The target is an ArsR family transcriptional regulator from Nitrososphaerota, possibly a single domain of it: MSANHGQLVFTRFNHTEIAILTLLVKKSLHVRALRRELADNGAVSKHLKHLEELDLIKREKIKGRIINILTPKGRQVAKTFKILVV

The starting binder is an antibody Fv: VH: QVQLVQSGAEVKKPGSSVKVSCKASGYTVSDNLVHWVRQAPGQGLEWIGYILPLLSFIEYNQKFKDKATITADESTNTAYMELSSLRSEDTAVYYCARLDLGENYWGQGTLVTVSS VL: DIQMTQSPSTLSASVGDRVTITCSASSSRYKFHWYQQKPGKAPKLLIYTADNLASGVPARFSGSGSGTEFTLTISSLQPDDFATYYCHQINLFSSTFGQGTKVEVK

Computed backbone of the complex, before any changes:
Amino acid sequence: MSANHGQLVFTRFNHTEIAILTLLVKKSLHVRALRRELADNGAVSKHLKHLEELDLIKREKIKGRIINILTPKGRQVAKTFKILVV
Amino acid sequence: QVQLVQSGAEVKKPGSSVKVSCKASGYTVSDNLVHWVRQAPGQGLEWIGYILPLLSFIEYNQKFKDKATITADESTNTAYMELSSLRSEDTAVYYCARLDLGENYWGQGTLVTVSS
Amino acid sequence: DIQMTQSPSTLSASVGDRVTITCSASSSRYKFHWYQQKPGKAPKLLIYTADNLASGVPARFSGSGSGTEFTLTISSLQPDDFATYYCHQINLFSSTFGQGTKVEVK
């Protein structure tokens, strides 16, 4: 019954996932490049999996590397945030 | 064509609540931000918050964090904003909007009047 | 650090006039936009990200500025341009509109 102890502020924010989507608008990137651009190095792979499950990105093997690519749905989501993101 | 249609005007007593609906057509609400903005009579625009339903991602203006609750129902393609503990200062036109770069779609506005 | 100053509050102008409205943002950590609103109507996006013309907006509208100082210009005022104009700063966490500039018939 202790539901209140597990509530954290960051469960209300998926800002890293939005940052990933906006980076991928400019260029499709592998995970190493995304980690370089983001402050949340430890969770990038988890966020990519979640975005893939939502059909916002897809993965393509190019020269032995897995490249993360926006789907049309992912591009629409990123577009809707572009008025907000610097 | 993209359209946002809001529920009709409401007259409410202080201390009550109201739920404003915003039905989208011509696009899917779940993968787009829905913003809420209000304008009191003769006043400027105030941003209330936004929701991205697909990610359950919601941001509020701190002024409205205890006043407004923003939700969406993907099955009806409709966003909602509920206002609680209404006061006369909450009398305003409330807008929903889709604010994309280069494209801008607004609901027609919903007048909420709070009076004794 | 959330203060945003828009000026003038009211501007009297004639058709054909060049109209300039200014806005000072609280910091450069926000995107900056301009909106038009006519009485009884919802706001309309004019300029996004300081200087990009929104879809369907006439070319007589332009925006300029960077950092914390921004300007909306109407090169030759038309009858359809008598309205109230708002600057807008926004990011992922917060949003603020300016107080508005009413452009009215001289």

The site centres on a target helix bearing Val77, Thr80, Phe81, Ile83 and Leu84, with Phe13, His15 and Ile18 nearby. Binder residues are marked HC (heavy chain) or LC (light chain) and numbered sequentially along each chain; unmarked residues are the target's. Each variant is built on, and compared with, the best design so far, called the incumbent. All structures and effects here are model predictions, untested by experiment.

Problem: Would the HC L52D variant be a stronger or a weaker candidate for binding the target?

Solution: Much weaker, the prediction suggests. HC Leu52, in CDR-H2, rests against Val77 and Phe81. The variant cannot be placed reliably, but burying a carboxylate against these nonpolar side chains is probably costly.

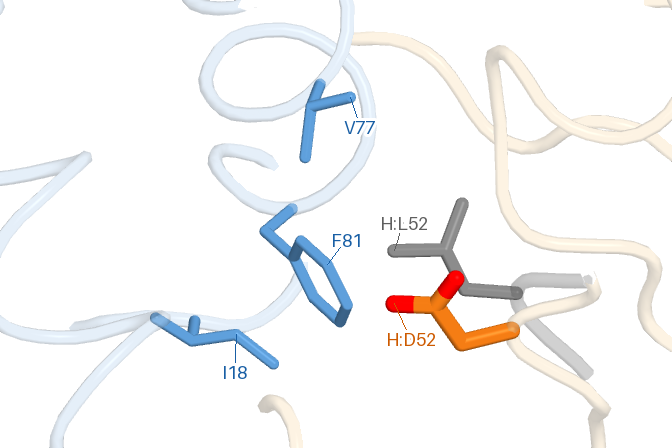
HC L52D is overlaid on the earlier pose near Val77 and Phe81, with the old side chain gray, the new one orange and target residues blue. In every panel, a dashed line is a polar contact in that particular model; some don't hold up in repeat predictions, and the text doesn't count them.

Problem: By your best estimate, do HC L54R, HC D100Q and LC I90L together strengthen, weaken or preserve binding?

Solution: They weaken it, by this computed estimate. HC Leu54 lies against Lys73 and LC Ile90 against Leu84, while HC Asp100 only grazes Thr80 and Ile83. Arginine might repel Lys73, but with no dependable pose and several replacements at once, the cause stays open.

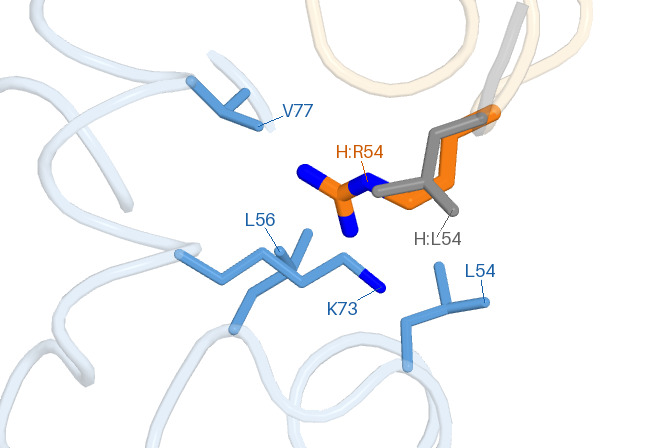
HC L54R is overlaid on the earlier pose near Lys73 and Val77.

Problem: With HC L33T, HC L99V and LC Y30L, does the variant hold onto the target as well as before?

Solution: No, it is predicted to hold on less well. HC Leu33, in CDR-H1, covers Thr80, Phe81 and Leu84 and hydrogen-bonds to Thr80 through its backbone; the other two positions are peripheral. The new pose is uncertain, though a shorter, more polar threonine may cover that patch poorly.

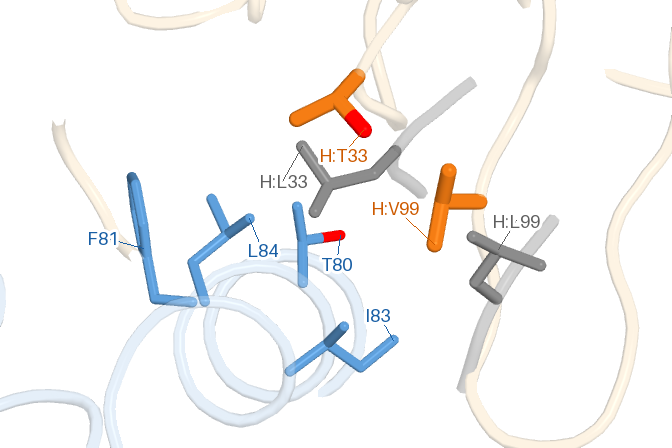
HC L33T and HC L99V appear with Thr80, Phe81, Ile83 and Leu84.

Problem: Is the variant with HC L33R, HC L99I and LC F93L worse at binding than the incumbent?

Solution: Yes, it is predicted to be far worse, and no trustworthy pose emerges. Arginine brings charge to the largely nonpolar patch under HC Leu33, and LC Phe93 gives up the ring that meets His15. Either could matter, as could the change at the marginal HC Leu99.

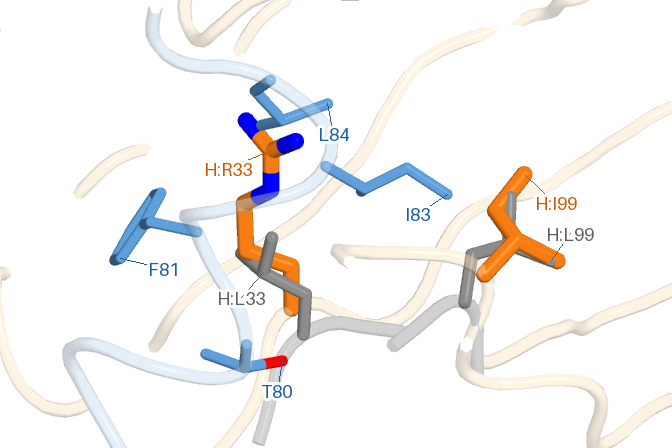
HC L33R and HC L99I are overlaid on the earlier pose near Thr80, Phe81 and Leu84.

Problem: What is the expected binding outcome of HC F57S?

Solution: Probably diminished binding. HC Phe57, in CDR-H2, nestles among Phe13, Asn14, His15, Ile18 and Phe81. The variant's placement is unresolved, but serine is presumably too small to fill the ring's space.

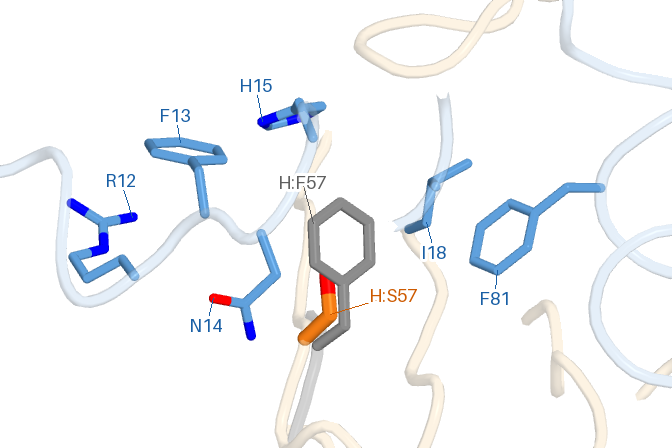
HC F57S is overlaid on the earlier pose among Phe13, His15, Ile18 and Phe81.

Problem: Would HC L55I make a stronger or a weaker candidate?

Solution: Stronger, the prediction suggests. In CDR-H2, HC Leu55 touches the target's Leu54, whereas isoleucine reaches Phe13, Val77 and Phe81 as the pose shifts. Thr80 gains a hydrogen bond from the HC Asp31 backbone and contact with HC Leu52, but loses its bond to HC Leu33. The HC Asn32 bond to Gln76 and the HC Leu101 contact with Lys82 also go. Isoleucine's earlier branch may fit this hydrophobic cluster better, and the variant becomes the incumbent.

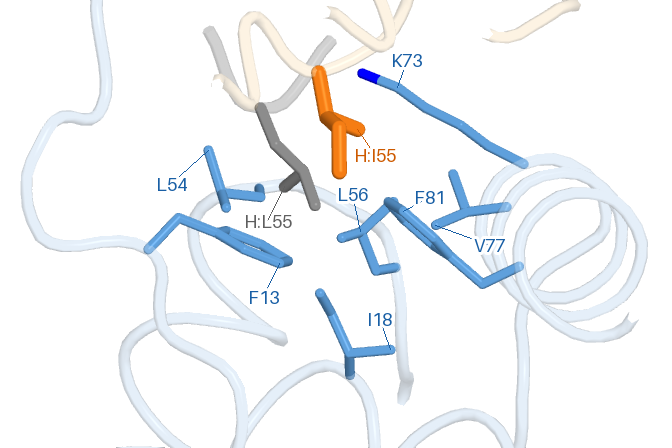
HC L55I appears with Phe13, Val77, Phe81 and the target's Leu54.

Problem: Can you estimate whether LC K31R strengthens, weakens or preserves binding?

Solution: It strengthens it, by this computed estimate. In the incumbent, LC Lys31 of CDR-L1 simply leans on Ile83. Arginine lies along Ile83 and Leu84 and hydrogen-bonds to the backbone of Lys82, Ile83 and Val85. Its broad guanidinium group probably suits the exposed carbonyls at the end of the helix. This replacement is kept.

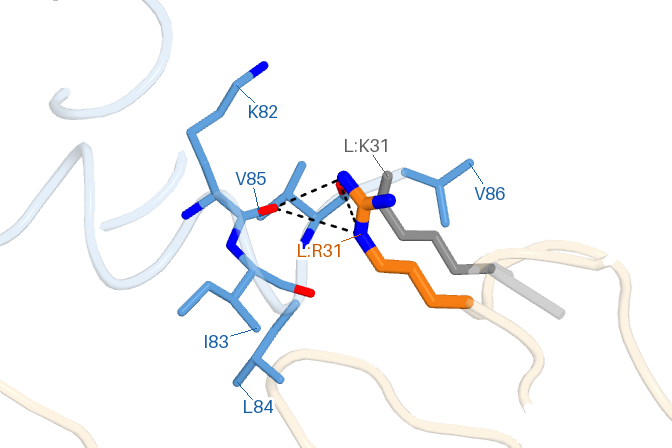
LC K31R appears with Lys82, Ile83, Leu84 and Val85.

Problem: Does the HC L52F variant hold onto the target as well as before?

Solution: Yes, about as well, as modelled. Phenylalanine meets Val77, Thr80 and Phe81 just as leucine does, and HC Ile55 picks up contact with Phe81. The patch seems to accept either large hydrophobic side chain. The incumbent stays.

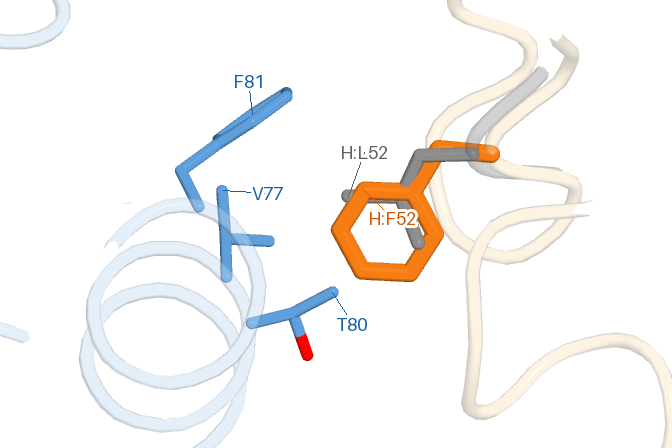
HC L52F appears with Val77, Thr80 and Phe81.

Problem: Is the variant with HC L33N, HC Y50S and HC S56F worse at binding than the incumbent?

Solution: Yes, far worse in the prediction. HC Leu33 covers Thr80 and Leu84, HC Tyr50 covers Phe81 and Leu84, and HC Ser56 merely brushes Leu8 and Val9. No pose is convincing. Smaller polar residues may leave Leu84 exposed, although the added phenylalanine could also interfere.

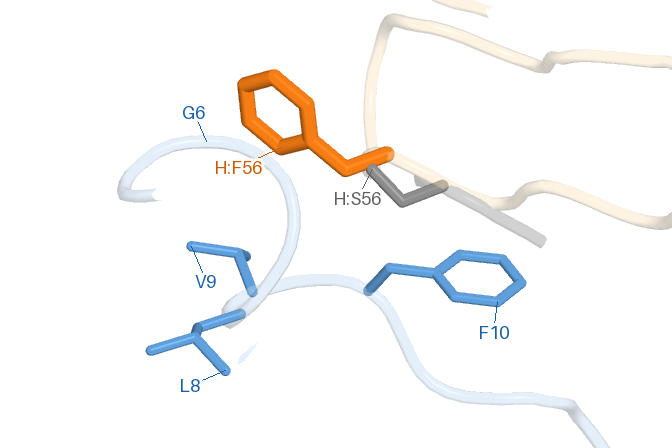
HC S56F appears with Leu8, Val9 and Phe10.

Problem: What binding outcome is expected from HC I55F, LC Y30F and LC L92I?

Solution: Probably greatly diminished binding. At HC 55, phenylalanine keeps Leu56 and Val77 but trades Phe13 for Lys73. At LC 92, in CDR-L3, isoleucine keeps Ile18 and Leu84 and gains His15, but loses Phe81 and Val85. LC 30 skims Val86 either way. Losing the aromatic partners may explain the drop, which suggests that shape matters even among hydrophobic residues.

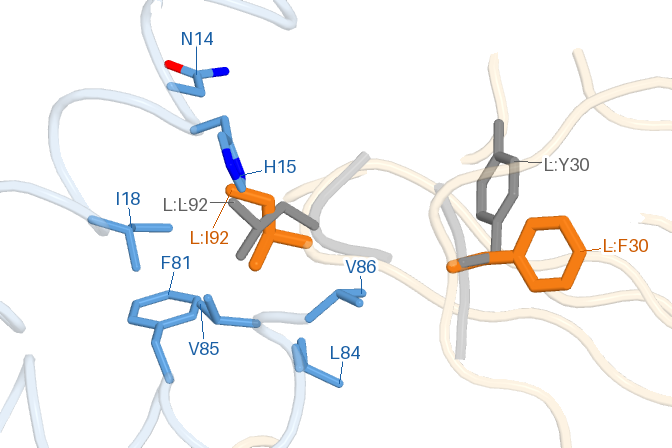
LC L92I and LC Y30F appear near Phe81, Leu84 and Val86, with the old binder overlaid on the new pose.

Problem: Would HC L33Y, HC I51H and HC E59D give a stronger or a weaker candidate?

Solution: Much weaker, the prediction suggests, with no reliable placement. Of these positions, only HC Leu33 steadily touches the target, at Thr80 and Leu84. Tyrosine may be too bulky there, or the other replacements may disturb CDR-H2 indirectly.

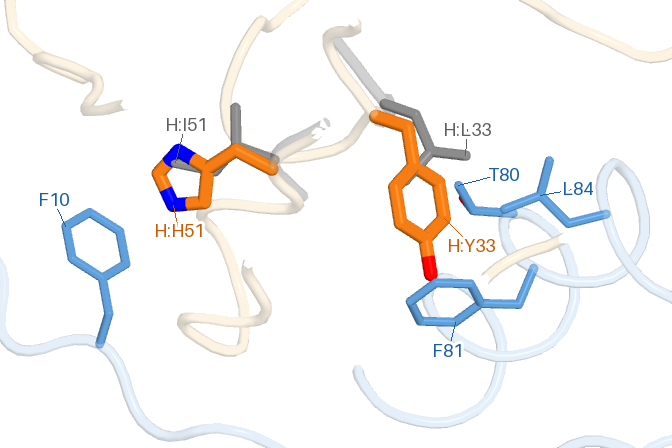
HC L33Y and HC I51H are overlaid on the earlier pose near Thr80, Phe81 and Leu84.

Problem: What is your estimate for HC I58T: does it strengthen, weaken or preserve binding?

Solution: It roughly preserves it, by this computed estimate. Isoleucine grazes Arg12 and threonine grazes Thr11, while neighbouring HC Phe57 gains contact with Arg12. This CDR-H2 position seems too peripheral for the added polarity to matter, and the incumbent stays.

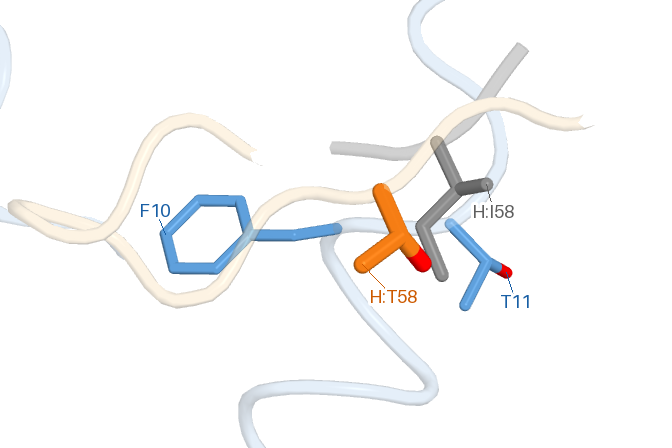
HC I58T appears with Phe10 and Thr11.

Problem: With HC F57Y, LC N91E and LC F93Y, does the variant hold on as well as before?

Solution: Yes, and it is predicted to hold even better. HC Tyr57 keeps Phe13 and Phe81, leaves Ile18, and adds Phe10 and Arg12. LC Tyr93, in CDR-L3, extends from His15 to Arg12 and Phe13. Both tyrosines hydrogen-bond to the Phe13 backbone, while LC 91 remains marginal beside Leu84.

The pose shifts, bringing HC Ile55 to Phe10 and Lys73 and HC Glu59 to Arg12, and drawing LC Leu92 off Ile18, Leu84 and Val85. Rings tipped with hydroxyls plausibly suit this target loop, though no replacement is tested alone. All three carry forward.

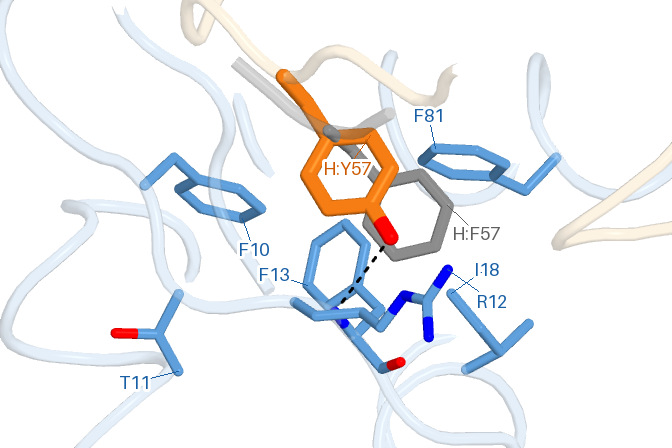
HC F57Y appears with Phe10, Arg12, Phe13 and Phe81.

Problem: Is the variant with HC D100F, LC L92N and LC Y93R worse at binding than the incumbent?

Solution: Yes, it is predicted to be far worse, and its pose is unsettled. LC Leu92 meets Phe13, His15 and Phe81, which asparagine may suit poorly. Arginine removes the LC Tyr93 ring and could repel Arg12. HC Asp100 hardly reaches Ile83, but its replacement cannot be excluded as a cause.

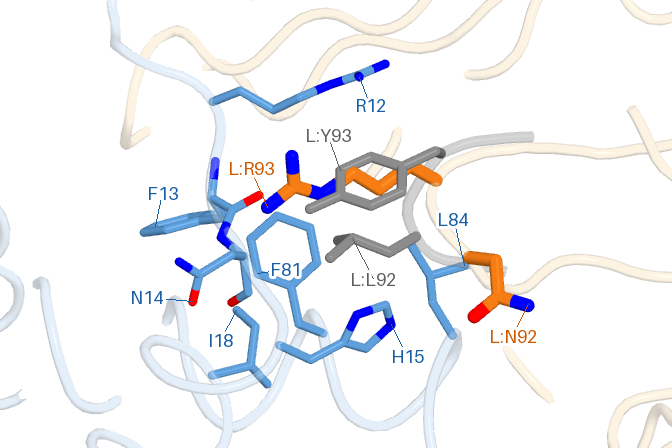
LC Y93R and LC L92N are overlaid on the earlier pose near Arg12, Phe13, His15 and Phe81.

Problem: What is the expected binding outcome of HC D31N, HC L52F and HC I58T?

Solution: Probably improved binding. HC Asn31, in CDR-H1, retains aspartate's backbone hydrogen bonds to Gln76 and Thr80. HC Phe52 adds Val77 to the contacts leucine now has with Thr80 and Phe81, and HC Ile55 regains Phe81. HC 58 loses a faint touch on Ala3. Fuller packing may help, but L52F and I58T each looked neutral earlier and D31N is never isolated, so the credit is unclear. This becomes the incumbent.

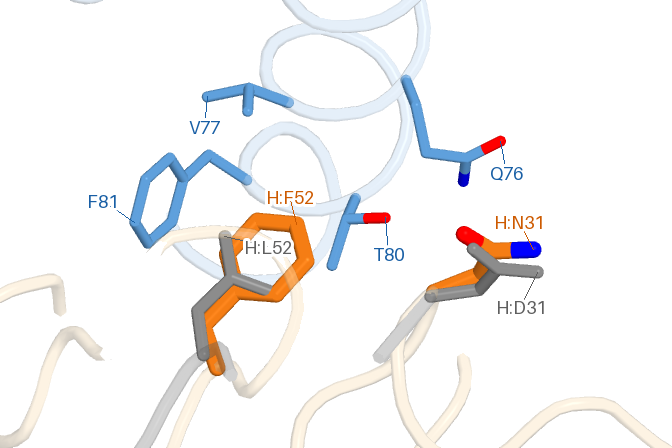
HC L52F and HC D31N appear with Gln76, Val77, Thr80 and Phe81.

Problem: Would the HC F52T variant be a stronger or a weaker candidate?

Solution: Much weaker, the prediction suggests. Threonine keeps Phe81 but no longer reaches Val77 or Thr80. Phe81 also loses HC Ile55, while gaining HC Leu33. Together with the aspartate result, this implies that HC 52 needs nonpolar bulk.

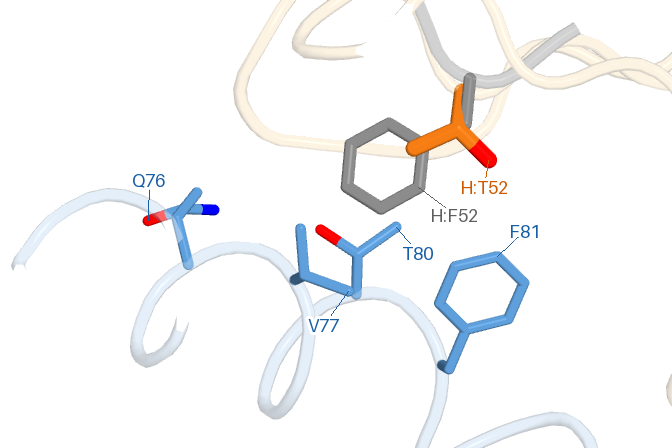
HC F52T appears with Val77, Thr80 and Phe81.

Problem: Would you estimate that HC L33K strengthens, weakens or preserves binding?

Solution: It greatly weakens it, by this computed estimate. Leucine sits against Thr80 and Leu84, and the lysine variant has no dependable pose. Burying a charge there is probably costly, and this lone replacement supports the idea that HC Leu33 mattered in the earlier combinations.

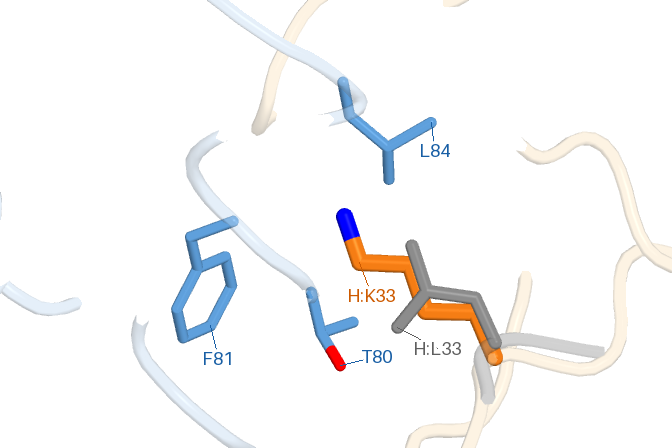
HC L33K appears with Thr80, Phe81 and Leu84.

The best design carries HC D31N, L52F, L55I, F57Y and I58T with LC K31R, N91E and F93Y. It is predicted to bind far better than the start, through a confidently modelled interface: VH: QVQLVQSGAEVKKPGSSVKVSCKASGYTVSNNLVHWVRQAPGQGLEWIGYIFPLISYTEYNQKFKDKATITADESTNTAYMELSSLRSEDTAVYYCARLDLGENYWGQGTLVTVSS VL: DIQMTQSPSTLSASVGDRVTITCSASSSRYRFHWYQQKPGKAPKLLIYTADNLASGVPARFSGSGSGTEFTLTISSLQPDDFATYYCHQIELYSSTFGQGTKVEVK

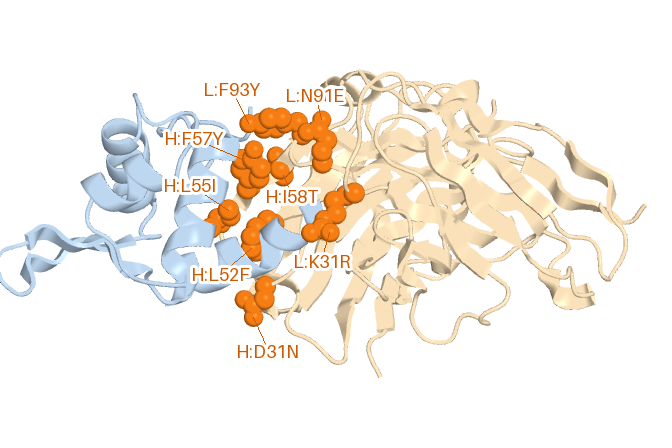
The final complex shows the target in pale blue, the binder in pale orange and the side chains that differ from the start as orange spheres.

For this target, the predictions favor well-fitted hydrophobic cover over Val77, Thr80, Phe81 and Leu84: leucine at HC 33, phenylalanine or leucine at HC 52, and isoleucine at HC 55. HC Tyr50 and LC Leu92 also meet Phe81 and seem worth retaining, though they were only changed in combinations.

Around that core, they favor side chains that can bond to the target's backbone. Arginine at LC 31 serves the helix end, and tyrosines at HC 57 and LC 93 serve Phe13, beside a salt bridge from HC Glu59 to Arg12. They disfavor charge at HC 33 or HC 52 and small polar residues at HC 52 or HC 57, while the peripheral HC 58 accepts either isoleucine or threonine.